# Mutating an antibody against a bacterial F5/8 type C domain protein

A tyrosine on a loop was the only aromatic residue in a site otherwise rich in small and polar side chains. It belonged to our target, an F5/8 type C domain-containing protein from a Planctomycetaceae bacterium.

The target sequence: MAGELTPLVLLPRYSTFVGTSTGGAGKEYVTIAMDVTEFERAILNCWRGKLLGTSPTFGLTFQESSDQQTWSTCAGTNVSAYDPGEETEGQASATISKQWFRVKVVLGGTAPAATCWAVGFLERRLS

The starting antibody Fv: VH: QVQLVQSGAEVKKPGASVKVSCKASGYTFTNSLIHWVRQAPGQGLEYMGWINLDDGDTNYAQKFQGRVTMTRDTSISTVYMEVRRLRSDDTAVYYCATQYHNDDVWGQGTLVTVSS VL: DIVMTQSPSSLSASVGDRVTITCRASQNIYSFLHWYQHEPGKAPKLLIYAASRLQGGVTSRFSGSGSGTDFTLTISTLQPEDFATYYCLQYYGKLFTFGGGTKVDIK

Folding the sequences together gives this model.
């Protein structure tokens, strides 16, 4: 049985990210870290508009850390695929096992731009 | 372009161990998990577990707990999956897989045959 | 942990038929479900992600529906290249689980 759910806005509606660089690993943006000690999972509804730019790519990665210095990708988040050619909406799940939690947005391609949001719930630990 | 390239087919005897490698290319070897999946002849796909490339943490399906070890060598962008104390029912094609940006990426598969 | 019950285990169909495959989860998995197509000798191919979203490069003959515990994959007009085995995968849990698979054979 899932724990108590607490509302969460990670990326508010119409969060817009742009890149000015070309190629490579892409432009990365991270949110401020959130203390999630009391929670074991984030359950998120995520939306992304059509990607702009030349050969654009988009990644939305949920990360956790014990010390806000070394960050690891949460389990469950890397199975979600976003179709870059169309706007898309879907659920994402991130397993939380550390105190600090953030989202990372990665844009690739030439002059990429994307509008997105990620909202949902934190699921409280039962014990 | 992200690719996962696995080591070649192996033939082993019961009781032995096998270590399958999965090498990533076109990929920053971070910010993801590598999953392992197998399929025995005439059977469905079976999930084995994952390794976190950021910190090396692992999680194994209960059936494989105690017999499977996953490790990584970040210097050569490679993960390893080892199955110990092989039995004939471990004969299968083993796959590594990951998600990278918008892509669902799978290795080509490694046939491991366990026979007397 | 999370059991995925897929049905039918096999079916026979002709080119042009509408095919429906179902998966049932042992608990609420919201929409954290993928559908894969698998042909012997090849890696599994993602068709549908997040229960209902068509993966890029996949023909629109494939569609997915459902949420919670009951999920359906539909092939609207079966083509010769669609004879394969199909699997659902839940990714809500910390560890993922495949359904038992559905083999679609030529009638």
């Amino acid at each position: 049985m899932a724990g108590e759910l607490t509302p969460l806005v990670l990326l508010p509606r119409y969060s817009t990210f742009v890149g000015t660089s070309t190629g490579g690993a892409g432009k990365e943006y991270v949110t401020i870290a959130m203390d999630v000690t009391e929670f074991e999972r984030a359950i998120l509804n995520c939306w992304r508009g059509k990607l702009l730019g030349t050969s654009p790519t988009f990644g939305l990665t949920f990360q956790e850390s014990s010390d806000q210095q070394t960050w690891s990708t949460c389990a469950g988040t890397n199975v979600s695929a976003y179709d870059p050619g169309e706007e898309t909406e879907g659920q994402a799940s991130a397993t939380i096992s550390k105190q600090w939690f953030r989202v990372k947005v990665v844009l690739g391609g030439t002059a990429p731009a994307a509008t997105c949001w990620a909202v949902g719930f934190l699921e409280r630990r039962l014990s | 372009q992200v690719q996962l390239v696995q080591s070649g087919a192996e033939v082993k005897k019961p009781g032995a161990s096998v270590k399958v490698s999965c090498k990533a290319s076109g990929y920053t070897f971070t910010n993801s998990l590598i999953h392992w999946v197998r399929q025995a002849p005439g059977q469905g796909l079976e999930y084995m577990g994952w390794i976190n490339l950021d910190d090396g943490d692992t999680n194994y399906a209960q059936k494989f707990q105690g017999r499977v070890t996953m490790t990584r060598d970040t210097s050569i962008s490679t993960v390893y999956m080892e199955v110990r104390r092989l039995r004939s029912d471990d004969t299968a094609v083993y796959y590594c897989a990951t998600q990278y940006h918008n892509d669902d990426v799978w290795g080509q598969g490694t046939l491991v045959t366990v026979s007397s | 942990d999370i059991v995925m019950t897929q049905s039918p285990s096999s079916l026979s169909a002709s080119v042009g038929d509408r095919v429906t495959i179902t998966c049932r989860a042992s608990q609420n998995i919201y929409s954290f479900l993928h559908w894969y197509q698998h042909e012997p000798g090849k890696a599994p191919k993602l068709l549908i992600y997040a229960a209902s979203r068509l993966q890029g490069g996949v023909t629109s003959r494939f569609s997915g529906s459902g949420s919670g515990t009951d999920f359906t994959l539909t092939i609207s007009t079966l083509q010769p290249e669609d004879f394969a085995t199909y699997y659902c995968l839940q990714y809500y849990g910390k560890l993922f689980t495949f359904g038992g698979g559905t083999k679609v054979d030529i009638k």

Every structure and outcome here came from a computational prediction, and none was tested by experiment. Binder residues carry H: or L: for the heavy or light chain, target residues have no prefix, and numbering is sequential along each chain. The starting design, our first running best, had no reliable placement on the target.

(1) The first candidate put serine in place of H:Asn102, in CDR-H3. Predicted binding was essentially unchanged, and the mutation was not kept. Neither version settled on the target, leaving no contacts to compare.

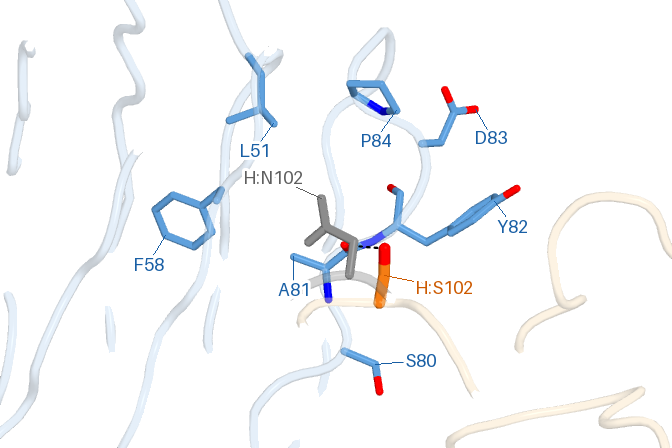
Serine (orange) in place of H:Asn102 (gray), with target residues including Ser80 and Tyr82 in blue. Here and below, any dashes link polar atoms that lie close in one sampled model; the text follows the consensus of the predictions, so the two can differ.

(2) With glutamate in place of L:Tyr92, in CDR-L3, the candidate was predicted to bind more weakly. An aromatic ring had given way to a negative charge, but without a dependable pose the cause remained open.

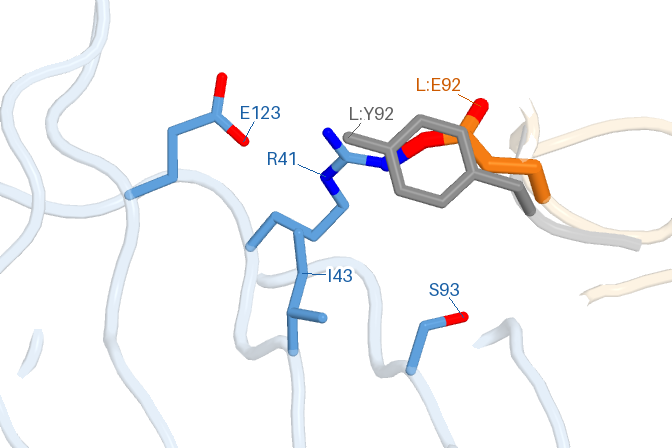
Glutamate in place of L:Tyr92, with target Arg41, Ile43, Ser93 and Glu123.

(3) Next came valine in place of H:His35, in CDR-H1, and tyrosine in place of H:Asp55, in CDR-H2. The predicted effect was negative. Placement was still uncertain, and neither mutation could be blamed alone.

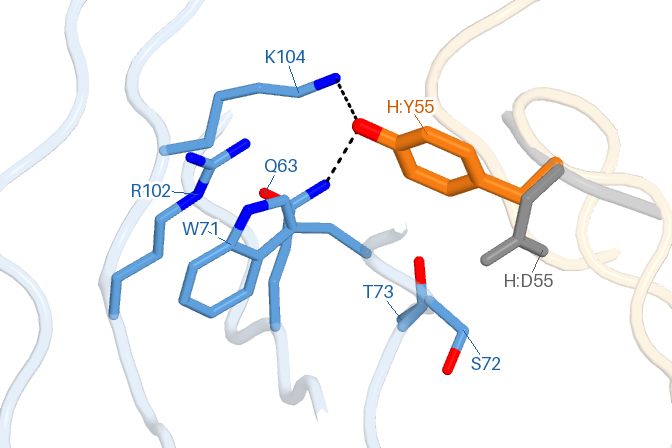
Tyrosine in place of H:Asp55, the old binder laid onto the new pose, with target Trp71, Ser72 and Thr73.

(4) Leucine in place of H:His101, in CDR-H3, was predicted to strengthen binding, and this candidate became the running best. The binder now had a defined pose, although the leucine itself made no consistent contact. Its benefit may have been indirect, perhaps through the shape of the loop.

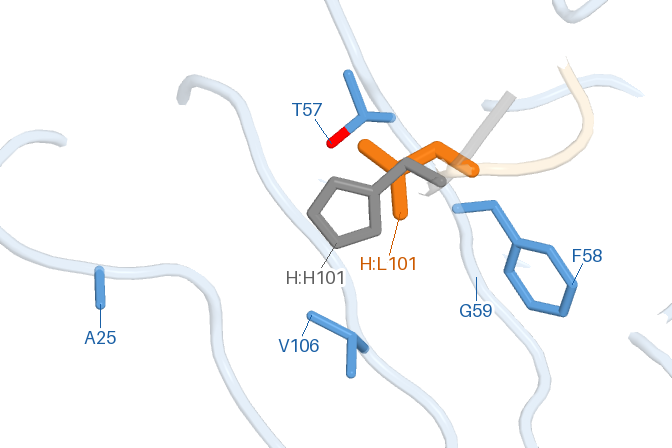
Leucine in place of H:His101, with target Thr57, Phe58 and Val106.

(5) Serine in place of L:Gln55, in CDR-L2, made no appreciable difference to predicted binding and was left behind. Neither side chain engaged the target steadily. Elsewhere, H:Asn102 gained contact with Thr88, perhaps offsetting what the light chain lost at Ser93 and Gly76.

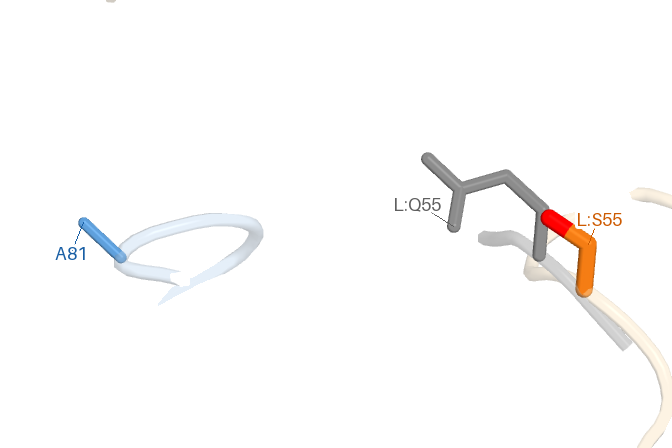
Serine in place of L:Gln55, with target Ala81.

(6) With tryptophan in place of L:Tyr91, in CDR-L3, the modelled interface deteriorated. The tyrosine had rested against Thr77, whereas tryptophan only grazed Gln91, Ala92 and Ser93. The salt bridge from L:Arg53 to Glu89 also disappeared, suggesting that the larger ring shifted the light chain.

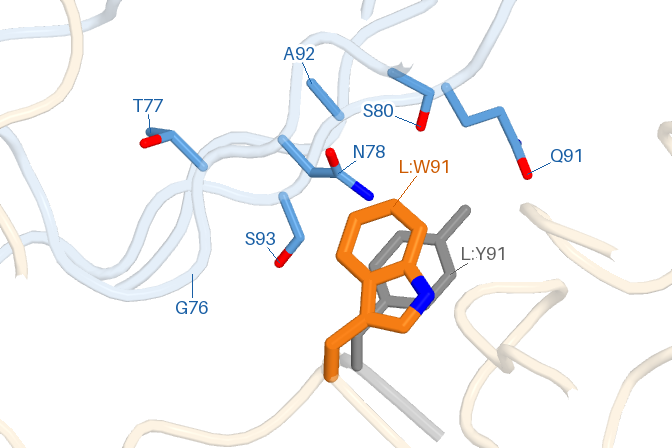
Tryptophan in place of L:Tyr91, with target Thr77, Gln91, Ala92 and Ser93.

(7) Tyrosine in place of L:Phe32, in CDR-L1, made the candidate far less likely to bind, by the model. Phenylalanine had lain against Ile43, Gln91, Ala92 and Ser93 on the target's strands. Adding a hydroxyl left no reliable pose, possibly because that patch had little room for a polar group.

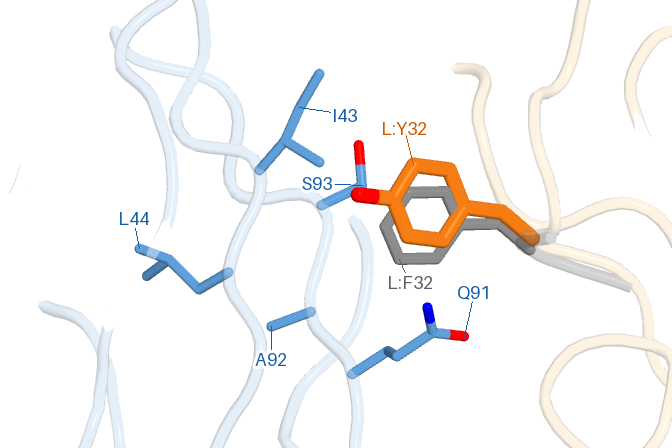
Tyrosine in place of L:Phe32, laid onto the earlier pose, with target Ile43, Gln91, Ala92 and Ser93.

(8) This candidate combined asparagine in place of H:Asp55, in CDR-H2, with tyrosine in place of L:Phe96, in CDR-L3. It was predicted to bind more weakly. The aspartate had formed a hydrogen bond to Ser72 and a salt bridge to Lys98, while the phenylalanine had covered Gly76 and Thr77. The pose became uncertain, and either the lost charge or the added hydroxyl could have been responsible.

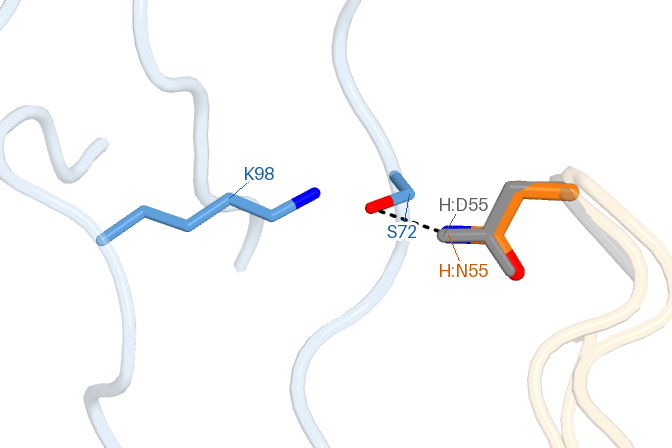
Asparagine in place of H:Asp55, with target Ser72 and Lys98.

(9) Histidine in place of L:Phe32 had a strongly negative predicted effect. The packing against Ile43 and its neighbours gave way to an unsettled pose. Taken with the tyrosine result, this suggested that the patch preferred a nonpolar partner, and that a ring alone was not enough.

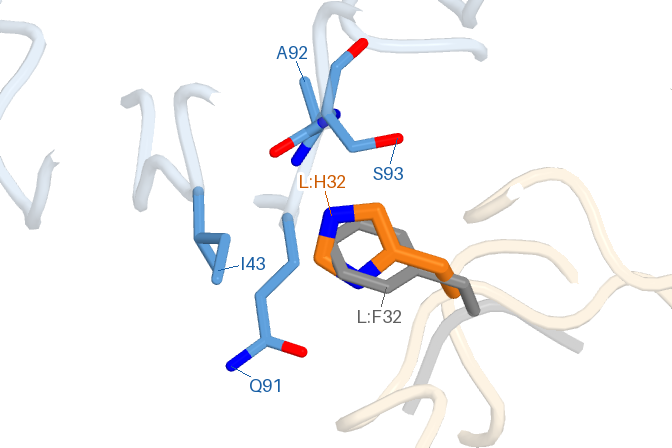
Histidine in place of L:Phe32, with target Ile43, Gln91, Ala92 and Ser93.

(10) Lysine in place of H:Leu33, in CDR-H1, left predicted binding about level, so leucine stayed. Lysine preserved the contact with Ala75 and added hydrogen bonds to the backbone of Thr73 and Cys74, while L:Tyr92 gained packing against Ser93. However, H:Trp50 came off Ala75 and L:Phe96 off Gly76, which may have cancelled the gains.

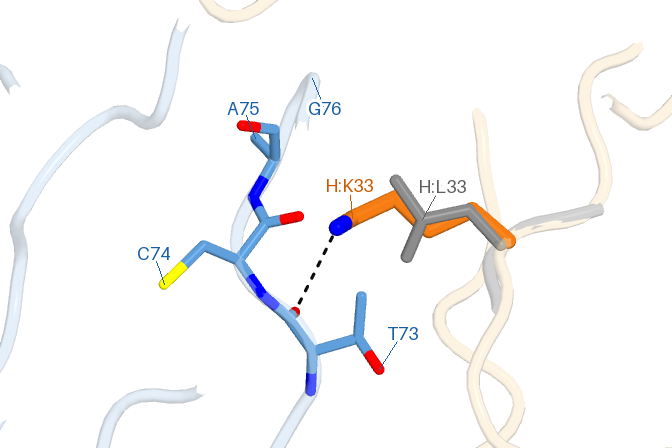
Lysine in place of H:Leu33, with target Thr73 through Gly76.

(11) Asparagine in place of H:Asp54, in CDR-H2, was predicted to weaken binding. Aspartate had leaned on Ser72 and hydrogen-bonded to the backbone and side chain of Thr73. With the similarly sized amide, placement became unreliable, so this loop probably favored the carboxylate as an acceptor.

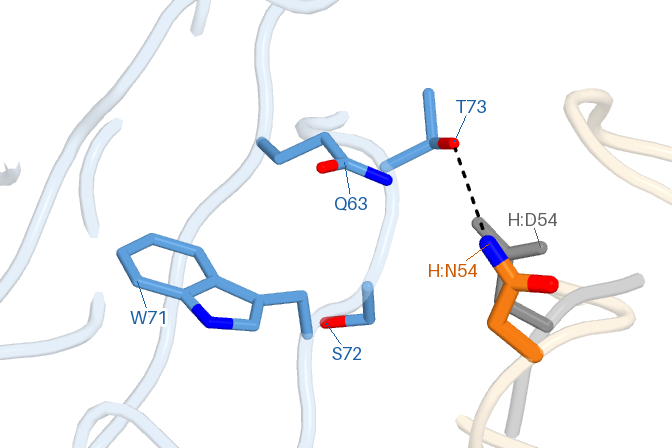
Asparagine in place of H:Asp54, with target Ser72 and Thr73.

(12) CDR-L3 then received tryptophan in place of L:Tyr92 and arginine in place of L:Gly93. The modelled interface deteriorated sharply. The tyrosine had packed against Arg41 and Ile43, hydrogen-bonding to Glu123 and, through its backbone, to Arg41 and Ser93. The glycine had only brushed Arg41 and Gly76. No dependable pose survived. Extra bulk or repulsion from Arg41 was plausible, but the mutations were not separated.

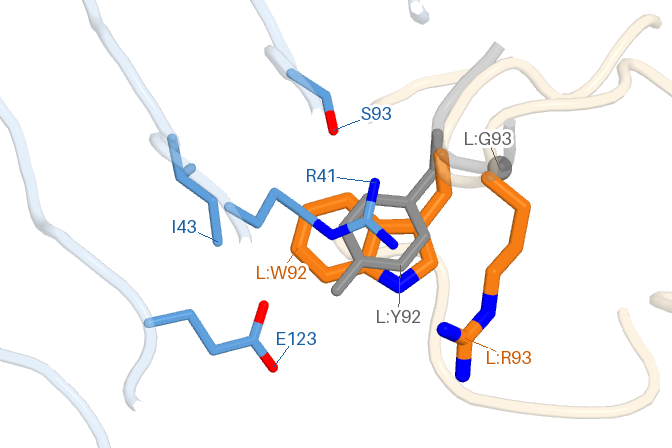
Tryptophan in place of L:Tyr92 and arginine in place of L:Gly93, laid onto the earlier pose, with target Arg41, Ile43 and Glu123.

(13) With aspartate in place of H:Asn31, in CDR-H1, the candidate was predicted to bind more tightly and became the running best. A hydrogen bond to Gln63 was exchanged for a salt bridge to Lys104 and a backbone hydrogen bond to Asn78. Elsewhere, H:Asn102 gained a hydrogen bond to Thr88, and L:Phe96 left Gly76. Pairing with the lysine's positive charge was the likeliest benefit.

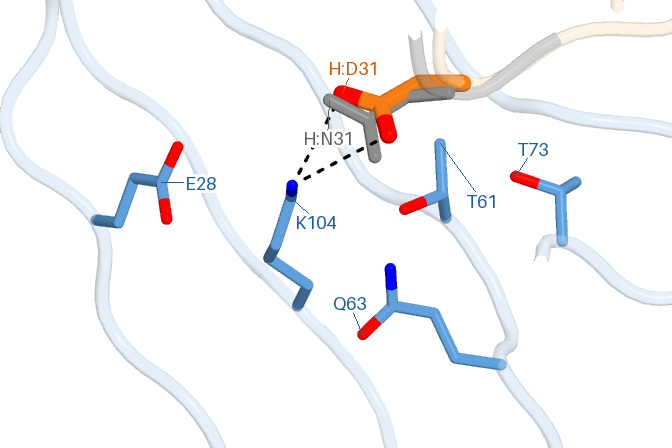
Aspartate in place of H:Asn31, with target Gln63 and Lys104.

(14) Tyrosine in place of H:Leu33 was predicted to weaken binding greatly. Leucine had fitted against Thr73 and Ala75, and the candidate could no longer be placed with confidence. Since flexible lysine had been tolerated here, the broad, rigid ring seemed a likelier problem than polarity.

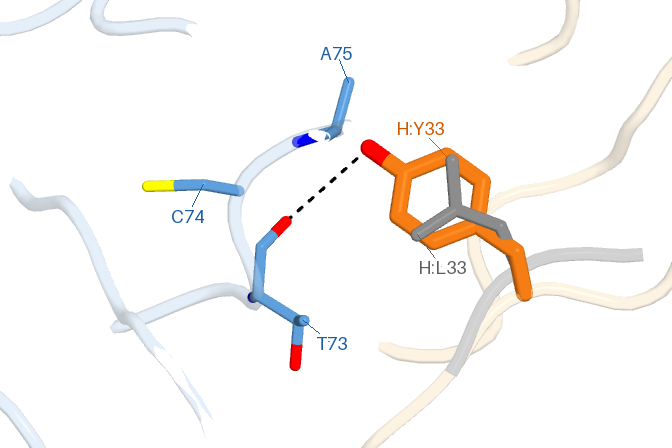
Tyrosine in place of H:Leu33, with target Thr73, Cys74 and Ala75.

(15) For aspartate in place of H:Asn102, in CDR-H3, the predicted effect was negative. Packing against Tyr82 remained, but the hydrogen bonds to Tyr82 and Thr88 vanished, as did contacts from H:Leu33 to Thr73 and L:Tyr92 to Ser93. The position may have needed an uncharged hydrogen-bond donor. Serine also fitted that description, though it was tried before there was a defined pose.

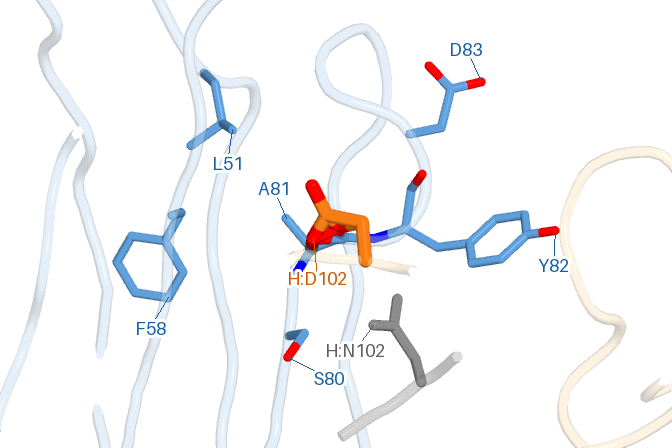
Aspartate in place of H:Asn102, the old binder laid onto the new pose, with target Ser80, Tyr82 and Asp83.

(16) This candidate carried leucine in place of L:Phe32, in CDR-L1, and leucine in place of L:Tyr92, in CDR-L3. The modelled interface improved greatly, and both mutations entered the running best. L:Leu32 retained the packing against Ile43, Gln91, Ala92 and Ser93, while L:Leu92 kept only the packing against Arg41. Around them, L:Tyr30 took up a hydrogen bond to Glu123, L:Ala50 met Gly90, and L:Tyr91 rested on Thr77. Smaller nonpolar side chains may have let the light chain seat more closely, though neither mutation could be credited alone.

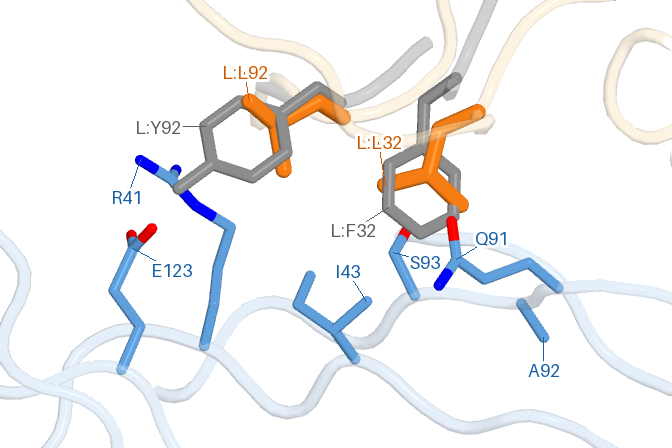
Leucines in place of L:Phe32 and L:Tyr92, with target Arg41, Ile43, Gln91 through Ser93, and Glu123.

(17) Glycine in place of H:Tyr100, in CDR-H3, made the candidate more likely to bind, by the model, and it became the running best. The ring had lain against Asn78 and Ser80, whereas glycine hydrogen-bonded to Asn78 through its backbone. New hydrogen bonds also joined H:Gln99 to the backbone of Cys74 and Gly76, and the H:Ser32 backbone to Thr73, although H:Asp55 lost its bond to Ser72. Removing the side chain probably allowed the loops to draw together.

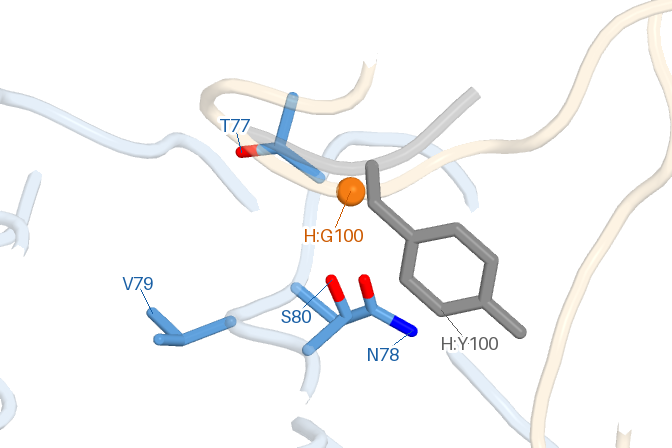
Glycine in place of H:Tyr100, with target Thr77 through Ser80.

That candidate was the best overall, with a confidently modelled interface and far tighter predicted binding than the start. It carried the new residues H:Asp31, H:Gly100, H:Leu101, L:Leu32 and L:Leu92.

Its sequence: VH: QVQLVQSGAEVKKPGASVKVSCKASGYTFTDSLIHWVRQAPGQGLEYMGWINLDDGDTNYAQKFQGRVTMTRDTSISTVYMEVRRLRSDDTAVYYCATQGLNDDVWGQGTLVTVSS VL: DIVMTQSPSSLSASVGDRVTITCRASQNIYSLLHWYQHEPGKAPKLLIYAASRLQGGVTSRFSGSGSGTDFTLTISTLQPEDFATYYCLQYLGKLFTFGGGTKVDIK

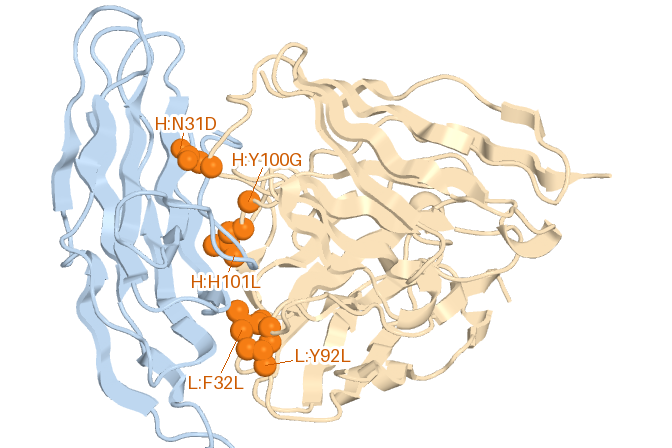
The whole final complex, with the target pale blue, the binder pale orange and the side chains that differ from the start as orange spheres.

So what did this target want from a binder? Along its loop from Ser72 to Asn78, the predictions favored close approach and hydrogen bonding, with aspartate at H:54, a non-aromatic side chain at H:33 and glycine at H:100, beside H:Gln99. They also favored a negative charge at H:31 facing Lys104, leucine at H:101, which finally lay against Gly90, and a neutral amide at H:102 near Thr88. Tyr82, our opening residue, ended up against H:Asp104 and H:Val105, which were never varied.

On the strands around Arg41, Ile43 and Gln91 to Ser93, the predictions favored leucines at L:32 and L:92 as a pair, with tyrosine retained at L:91. They argued against polar rings at L:32, bulkier side chains at L:91 or at L:92 and L:93 together, and tyrosine at H:33. Charge had to suit its surroundings: the model disfavored both removing it at H:54 and adding it at H:102.